The target was a peptide ABC transporter ATP-binding protein from Bacillus.

Target sequence: MKQKVQYDYLFEDELSKNVINDLGGQFKLIFDDFDKNGYLTIYQNKKELEMFLGNHVTTTELANEFTSDYFSTNKNYKVTYKSKPSLFNYERPRTVTKVKKGLFLVKQNDLILEFKYVPEIDGFRISEITYLK

Starting antibody Fv, numbered sequentially along each chain: VH: QVQLQESGPGLVKPSETLSLTCTVSGFSISIAFLHWVRQAPGKGLEWLGVIIVGVRTVYNTPFTSRLTISVDTSKNQFSLKLSSVTAADTAVYYCARPLHRYFAHWGQGTLVTVSS VL: EIVLTQSPDFQSVTPKEKVTITCRASQSILSSLHWYQQKPDQSPKLLIKHASELQSGIPSRFSGSGSGTDFTLTINSLEAEDAATYYCQQQFRLRATFGQGTKLEIK

The predicted pose of the binder on its target:
């Protein structure tokens, strides 16, 4: 009764450095995964990239939005990027702000990542990306 | 609440095809990553592959020519077929589901023995 | 392929002692390293996720640390029920791999 209930609230109130790096770092790593011809190599197609993000990194909605905004599929079914946004750098400092229980903003330069606690997975997902410039 | 359960024959003859099914309850597999992992007696865990439902499969390199992972979304099941088996394929086979790239849900495992 | 190498392969331990198990990745995987406990005839059980986050329901004597390539699982004040084989696992991208395992026995 006592410790378990308190423990659950602490998990919702805490966004660890490891989670920030593991989730936020995927965006930069995706753009590191292009070959010399400008084609994405790790993820075979845009749907696969969207599913990877939505199942492991972001909310489903953000996964769809991000892949649609920044990637396209050419006539040979290869994935290219339209543009390269500001990307979270897991090796650099950032500011973490708790907005409320289960909702955090991670700011780095002109980039803000929103982290939202998802009870179904007992963990966080990135729910929004905001570019200040 | 999420449950995975493997089923299939416990004995397979050499050179034949090992076939297993994982029945999933507690979530819909229609848009999921679903994995197979095995463990030979006295040995460590070996990742076999994943089906990205509706997209494709990714297999561990040694199994690329012999392994097929498939899904039946209407039955909420996914399956493994491993062709041309030998005694080295004797193992406990697990189905597993990741969250944030760790396996939070595992089946109970089913032993498959390859023997004449 | 990302290879995970655990150390030691085997350790005989006395209750109440502190146990340290290491896992080294062949390339940086950030903090995407997870730990499992497996007892005989059972499925693996998730202990630690994201290198250091304790899974719900796991005793606080278990802890994890590390990032990049070097990771550690620590059991503070070992209990008899902790006799098991321990695995590290990654799925940095699409493919998963496991360490070879570390077997702990009580003696």
């Amino acid at each position: 009764m006592k410790q378990k209930v308190q423990y659950d609230y602490l998990f919702e109130d805490e966004l660890s450095k490891n989670v920030i790096n593991d989730l936020g770092g995927q965006f930069k790593l995706i753009f590191d995964d292009f070959d010399k011809n400008g084609y994405l190599t790790i993820y075979q197609n845009k749907k696969e990239l969207e599913m990877f993000l939505g199942n492991h990194v972001t909310t489903t909605e953000l996964a769809n939005e991000f892949t649609s905004d920044y990637f396209s599929t050419n006539k040979n079914y290869k994935v290219t990027y339209k543009s390269k946004p500001s990307l979270f750098n897991y090796e650099r400092p950032r500011t973490v702000t708790k907005v409320k229980k289960g909702l955090f903003l991670v700011k780095q330069n002109d980039l803000i990542l929103e982290f939202k606690y998802v009870p179904e997975i007992d963990g966080f997902r990135i729910s929004e990306i905001t570019y200040l410039k | 609440q999420v449950q995975l359960q493997e089923s299939g024959p416990g004995l397979v003859k050499p050179s034949e095809t090992l076939s297993l099914t994982c029945t999933v309850s507690g979530f819909s597999i229609s848009i999921a990553f679903l994995h197979w992992v095995r463990q030979a007696p006295g040995k460590g865990l070996e990742w076999l592959g994943v089906i990205i439902v509706g997209v494709r499969t990714v297999y561990n390199t040694p199994f690329t020519s012999r392994l097929t992972i498939s899904v039946d979304t209407s039955k909420n099941q996914f399956s493994l077929k491993l062709s041309s088996v030998t005694a080295a394929d004797t193992a406990v086979y697990y189905c597993a589901r990741p969250l944030h790239r760790y396996f939070a849900h595992w089946g109970q495992g089913t032993l498959v023995t390859v023997s004449s | 392929e990302i290879v995970l190498t655990q150390s030691p392969d085997f350790q005989s331990v006395t209750p109440k002692e502190k146990v340290t198990i290491t896992c080294r990745a062949s390339q940086s995987i950030l903090s995407s390293l997870h730990w499992y406990q497996q007892k005989p005839d059972q499925s693996p059980k998730l202990l630690i996720k994201h290198a250091s986050e304790l899974q719900s329901g796991i005793p606080s004597r278990f802890s994890g640390s590390g990032s990049g390539t070097d990771f550690t699982l620590t059991i503070n004040s070992l209990e008899a029920e902790d006799a098991a084989t321990y695995y590290c696992q990654q799925q940095f991208r699409l493919r998963a791999t496991f360490g070879q395992g570390t077997k702990l026995e009580i003696k």

All structures and binding effects were predicted from modelled interfaces, and none was measured.

In round 1, with light Arg93Ser, predicted binding came out weaker than for the starting design, which remained the parent. In CDR-L3, the arginine had formed a salt bridge with target Asp33 and lain against target Ile42. Serine has neither the charge nor the reach to do the same, but the variant could not be placed reliably on the target, so its contacts were unknown.

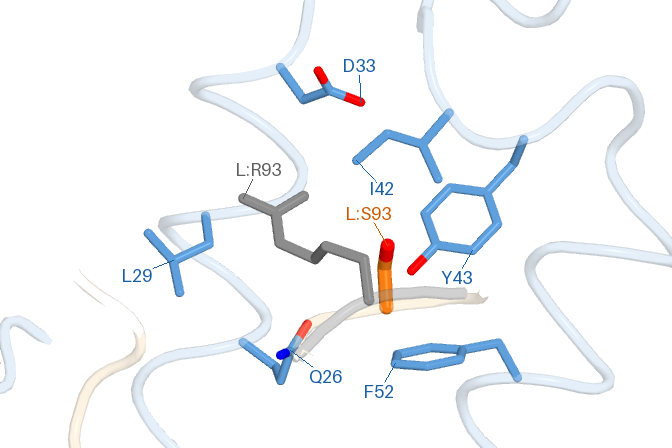
Light Arg93Ser is shown near target Asp33 and Ile42, with the old side chain gray, the new one orange and target residues blue. Only one of the repeated predictions is pictured each time, with dashes for its possible hydrogen bonds; a bond that most other predictions lack is treated as absent in the text.

In round 2, light Arg93His was predicted to be unfavorable for binding. Histidine is larger than serine but mostly uncharged at neutral pH, making it a doubtful replacement in the salt bridge to target Asp33. The modelled complex was again too uncertain to confirm a cause, and the parent was kept.

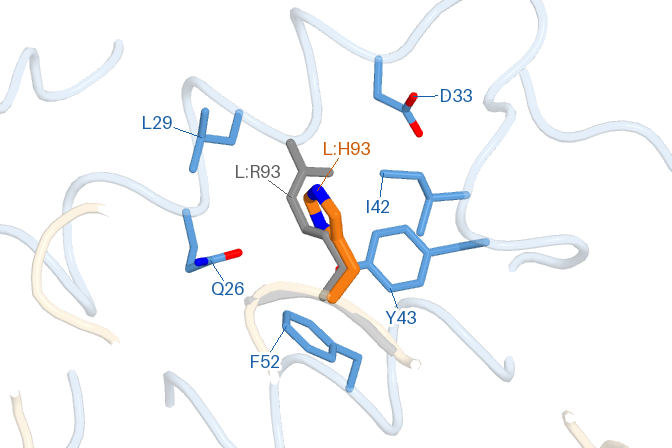
Light Arg93His is shown with target Leu29, Asp33 and Ile42.

The round 3 variant, heavy Ile52Val/Pro98Arg, was expected to bind the target less well and was dropped. In the parent, heavy Ile52 in CDR-H2 rested against target Glu48 and Met51, and heavy Pro98 in CDR-H3 against target His56. The pair shortened one nonpolar side chain and replaced a rigid one with a long cation. No dependable binding geometry emerged, and neither substitution could be singled out.

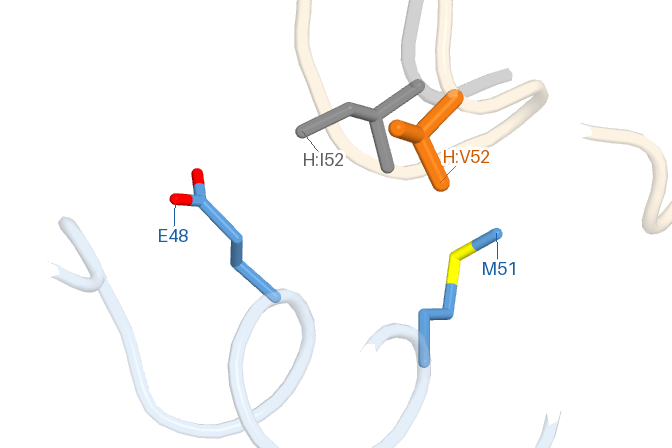
Heavy Ile52Val is shown near target Glu48 and Met51, with the variant laid onto the parent's pose.

In round 4, heavy His100Gln seemed to help predicted binding. At this CDR-H3 position, glutamine kept the packing against target Leu23 and Ile121 and the hydrogen bond to the target Phe124 backbone. It gave up hydrogen bonds to target Arg125 and the His56 backbone but settled against His56, while heavy Tyr102 gained a bond to the target Ile121 backbone. The flexible amide may have let the loop sit better than the ring did. This variant became the parent.

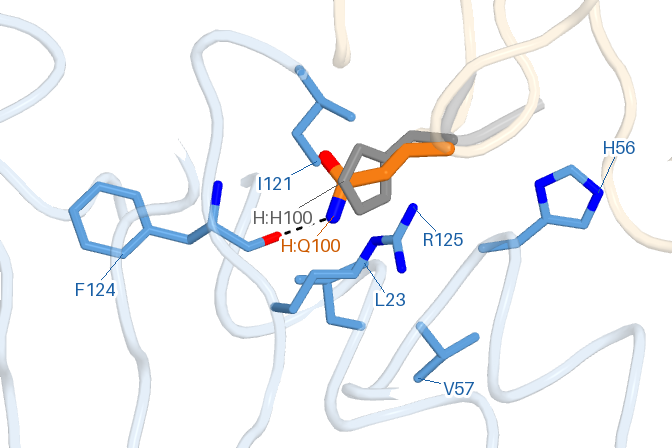
Heavy His100Gln is shown among target Leu23, His56, Ile121, Phe124 and Arg125.

In round 5, heavy Ile31Leu/Phe33Ser lowered the computed affinity and was not retained. In CDR-H1, heavy Phe33 had covered a helical patch formed by target Met51, Phe52, Asn55 and His56, whereas serine only grazed His56. Heavy residue 31 exchanged packing against target Met51 for a backbone hydrogen bond to target Asn55. Uncovering the patch was a plausible cost, although the two substitutions were not tested separately.

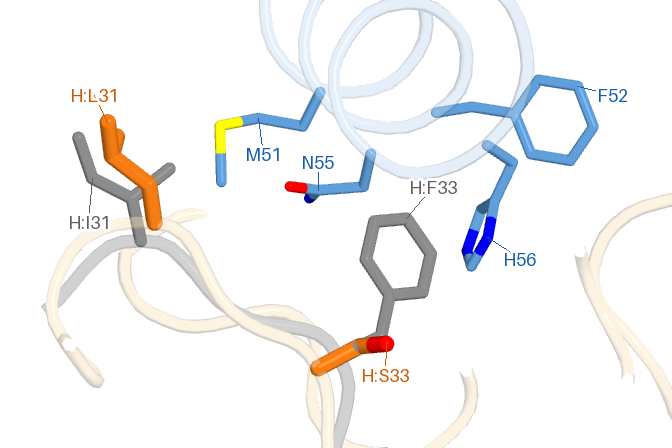
Heavy Ile31Leu/Phe33Ser is shown with target Met51, Phe52, Asn55 and His56.

In round 6, with heavy Arg101Tyr/light Arg93Gly, predicted binding came out stronger than for the parent. Heavy Tyr101 in CDR-H3 preserved the packing against target Gln26, Phe52 and His56, and hydrogen-bonded to Gln26 instead of the target Asp22 backbone. Heavy Gln100 gained two hydrogen bonds with target His56. Light Gly93 lost the salt bridge to target Asp33 and made only faint contact, so that bridge was dispensable in this combination. Tyrosine may have suited its aromatic neighbors, or glycine may have allowed a loop shape that serine and histidine did not. Both substitutions were carried forward, with their contributions unresolved.

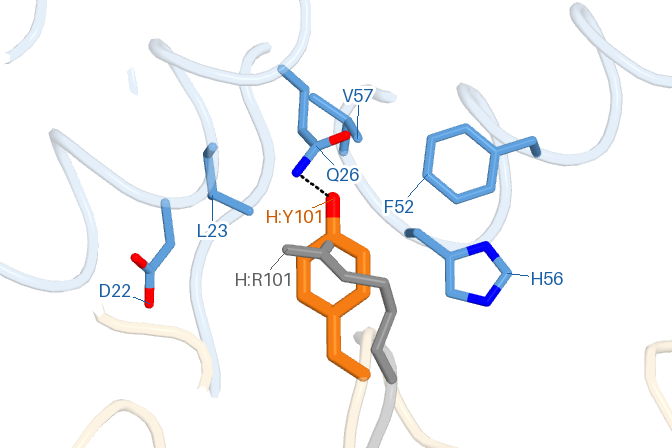
Heavy Arg101Tyr is shown among target Asp22, Gln26, Phe52 and His56.

In round 7, heavy Phe33Tyr was unfavorable for modelled binding. The ring still met target Met51, Asn55 and His56, but its packing against target Phe52 gave way to a hydrogen bond with that residue's backbone. Light Leu94 also lost contact with target Phe52. The added hydroxyl apparently did not repay the lost nonpolar contact, and phenylalanine was kept.

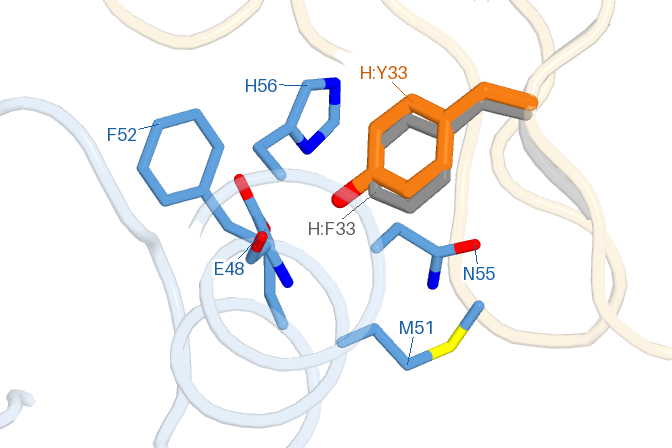
Heavy Phe33Tyr is shown beside target Met51, Phe52, Asn55 and His56.

The round 8 variant, light Leu30Arg, was predicted to bind far worse and was discarded. This CDR-L1 leucine had nestled against target Asp22, Gly25 and Leu29 on a helix, and against Tyr90 in a target loop. Arginine retained only the Tyr90 contact and formed no salt bridge with Asp22. Heavy Gln100 and light Gln91 each lost a hydrogen bond to target His56. The site appeared to suit a compact hydrophobic side chain despite the nearby acid.

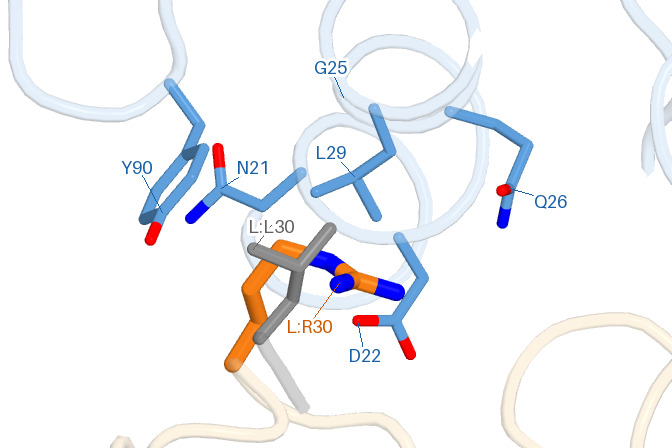
Light Leu30Arg is shown with target Asp22, Gly25, Leu29 and Tyr90.

In round 9, light Glu53Leu appeared to improve computed binding. The CDR-L2 glutamate had hydrogen-bonded to target Ser16, and leucine packed against that loop residue instead. Elsewhere, heavy Ile31 lost contact with target Met51. A neutral side chain may have avoided the cost of partly burying a carboxylate, which one hydrogen bond does not always repay. The substitution joined the parent.

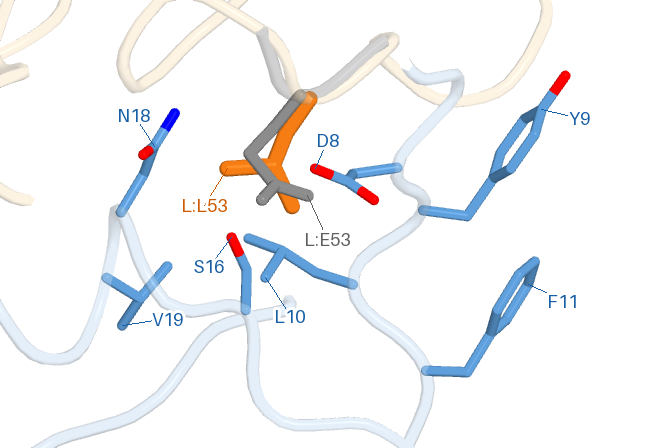
Light Glu53Leu is shown near target Ser16, Asn18 and Val19.

In round 10, heavy Phe33Val sharply lowered the predicted affinity, and the parent stood. Valine reached only target Asn55, leaving the contacts with target Met51, Phe52 and His56 unmade. Heavy Gln100 and light Gln91 also lost interactions with His56. The short, branched side chain probably could not span the helical surface, and new packing by heavy Pro98 and Gln100 did not compensate.

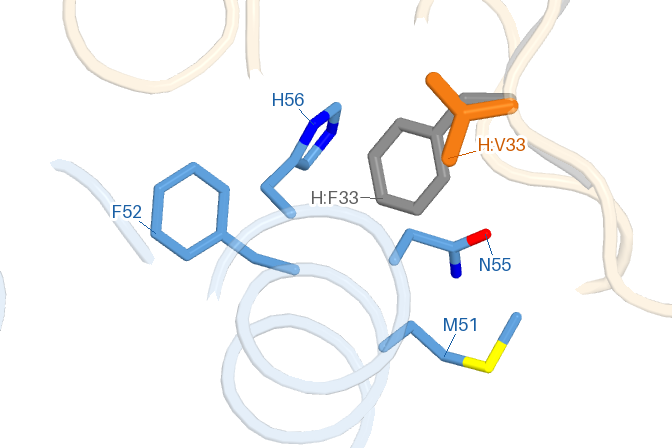
Heavy Phe33Val is shown facing target Met51, Phe52, Asn55 and His56.

In round 11, with heavy Phe33Ile, modelled binding came out weaker than for the parent, which was retained. Like valine, isoleucine packed only against target Asn55, and heavy Gln100 lost its packing and both hydrogen bonds with target His56. Hydrophobicity alone therefore seemed insufficient. Both replacements branch close to the backbone, a shape that may have fitted poorly where a flat ring had lain.

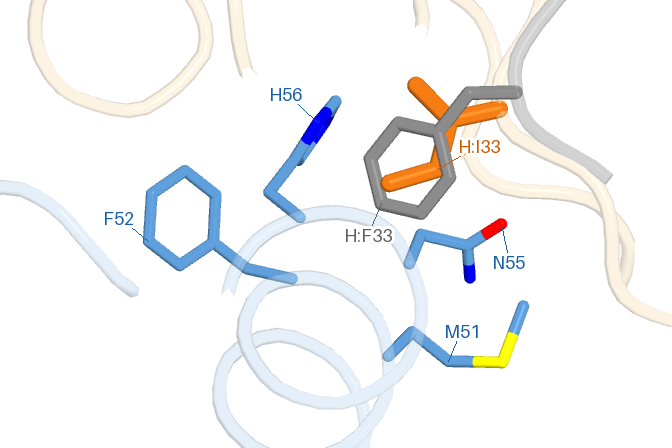
Heavy Phe33Ile is shown alongside target Met51, Phe52, Asn55 and His56.

In round 12, light Gln91Asn was computed to be unfavorable for binding. The CDR-L3 glutamine had hydrogen-bonded to target His56, whereas asparagine merely brushed target Phe52 and His56. Heavy Phe33 and Gln100 each lost an interaction with His56 as well. Because asparagine carries the same amide on a chain one methylene shorter, reach was the likely limitation. Glutamine was kept.

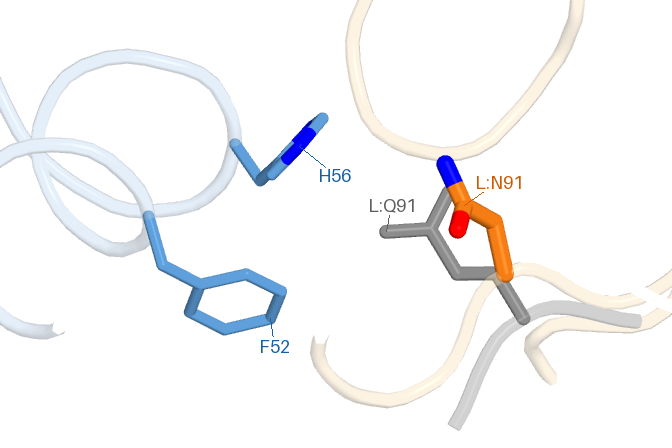
Light Gln91Asn is shown with target Phe52 and His56.

The round 13 variant, heavy Phe33Leu/Tyr101Glu, was expected to bind about as well as the parent and did not replace it. Heavy Leu33 still touched target Met51 and Asn55, and heavy Glu101 kept a hydrogen bond to target Gln26, but neither packed against target Phe52 or His56. New contacts from heavy Ile31, Ile52 and Val55 to target Asn55, Glu48 and Lys47, respectively, may have compensated. The contacts did not fully explain why losing both rings was tolerated.

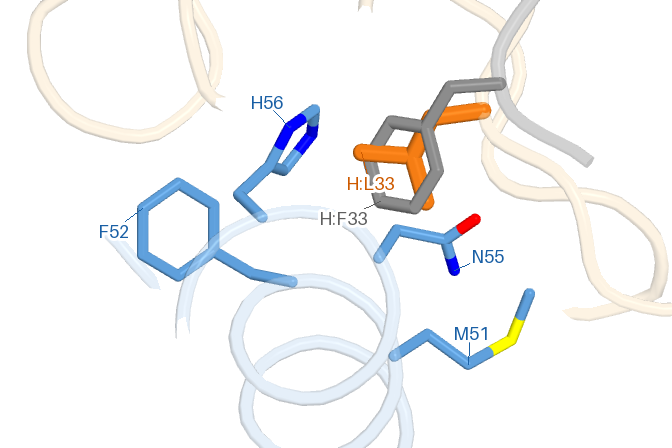
Heavy Phe33Leu is shown near target Met51, Phe52, Asn55 and His56.

In round 14, heavy Ile52Tyr seemed to hurt predicted binding and was set aside. Tyrosine kept the contact with target Met51 and added packing and a hydrogen bond to target His56. However, heavy Phe33 lost contact with target Met51 and Phe52, and light Gln91 lost its bond to target His56. The larger side chain probably made its gains by displacing well-placed neighbors.

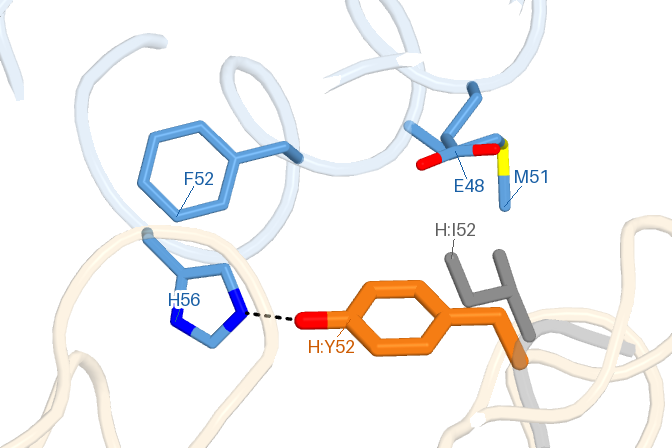
Heavy Ile52Tyr is shown with target Glu48, Met51, Phe52 and His56.

In round 15, light Ser32Arg greatly lowered the computed affinity, leaving the parent unchanged. The CDR-L1 serine had hydrogen-bonded to target Asp22 through both backbone and side chain. Arginine only leaned against Asp22 and bonded to target Gln26 instead. The antibody shifted on the target, and heavy Gln100 lost its hold on target His56. A small, precisely placed donor appeared to matter more here than an opposite charge.

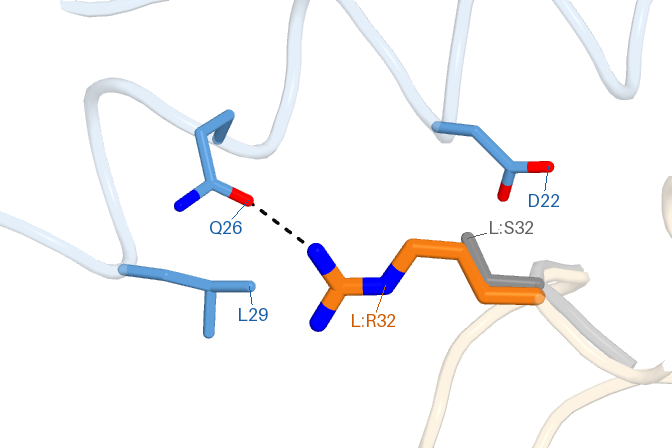
Light Ser32Arg is shown beside target Asp22, Gln26 and Leu29.

In round 16, with heavy Val55Asn, predicted binding came out about equal to that of the parent, which was kept. The CDR-H2 asparagine maintained contact with target Glu48 and added a hydrogen bond to target Asn45, while light Leu94 traded contact with target Phe52 for Glu48. The new bond may have done little more than replace bonds to water.

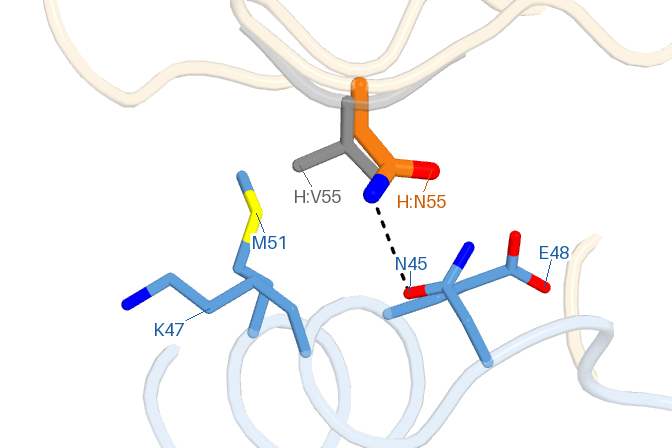
Heavy Val55Asn is shown near target Asn45, Lys47, Glu48 and Met51.

In round 17, heavy Tyr101Arg/light Leu53Thr was predicted to be strongly unfavorable for binding and was not adopted. Heavy Arg101 kept the packing against target Gln26, Phe52 and His56, and exchanged the Gln26 hydrogen bond for bonds to His56 and a salt bridge with target Asp22. However, light Ser31 and Ser32 lost their backbone hydrogen bonds to that aspartate, and light Thr53 scarcely reached target Ser16 and Val19. Competition for Asp22 and poorer packing at Ser16 were both possible causes, which this round could not separate.

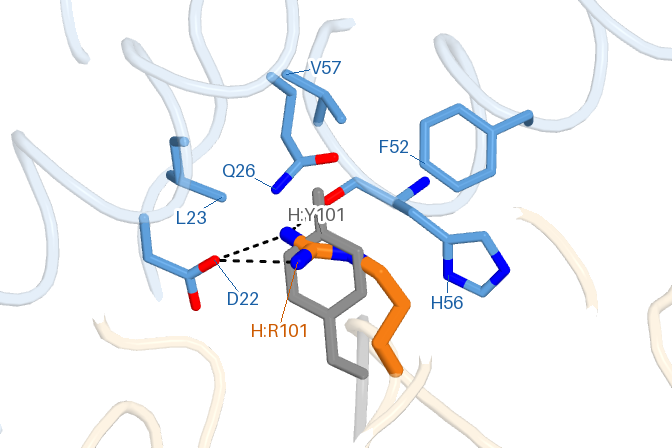
Heavy Tyr101Arg is shown among target Asp22, Gln26, Phe52 and His56.

The best design was the parent established in round 9, carrying heavy His100Gln/Arg101Tyr and light Glu53Leu/Arg93Gly. It was predicted to bind far better than the starting design, and its interface was modelled with confidence.

Final sequence: VH: QVQLQESGPGLVKPSETLSLTCTVSGFSISIAFLHWVRQAPGKGLEWLGVIIVGVRTVYNTPFTSRLTISVDTSKNQFSLKLSSVTAADTAVYYCARPLQYYFAHWGQGTLVTVSS VL: EIVLTQSPDFQSVTPKEKVTITCRASQSILSSLHWYQQKPDQSPKLLIKHASLLQSGIPSRFSGSGSGTDFTLTINSLEAEDAATYYCQQQFGLRATFGQGTKLEIK

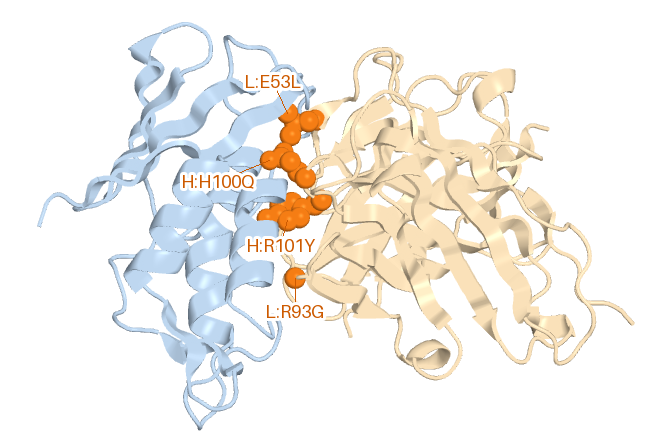
The whole final complex is shown with the target pale blue, the antibody pale orange and the side chains that differ from the start as orange spheres.

Overall, the predictions favored a binder that engaged two helical surfaces of the target. Around target Met51, Phe52, Asn55 and His56, they favored phenylalanine at heavy 33, a moderately sized isoleucine at heavy 52, and glutamines at heavy 100 and light 91 that hydrogen-bonded with His56. Tyrosine at heavy 101, favored together with glycine at light 93, linked this patch to target Gln26, although leucine at heavy 33 paired with glutamate at heavy 101 did about as well. Along target Asn18 to Leu29, they favored leucine at light 30 and a small hydrogen-bond donor at light 32, which held target Asp22 alongside light Ser31 and His50. Next to this surface, a hydrophobic leucine at light 53 was preferred over glutamate.

The changes to avoid, by these predictions, were arginine at light 30 or 32, a shorter amide at light 91, a bulky ring at heavy 52, tyrosine or a β-branched residue at heavy 33, and serine or histidine alone at light 93. An added hydrogen bond or salt bridge was generally a poor trade when it disturbed existing contacts with target Asp22, Phe52 or His56.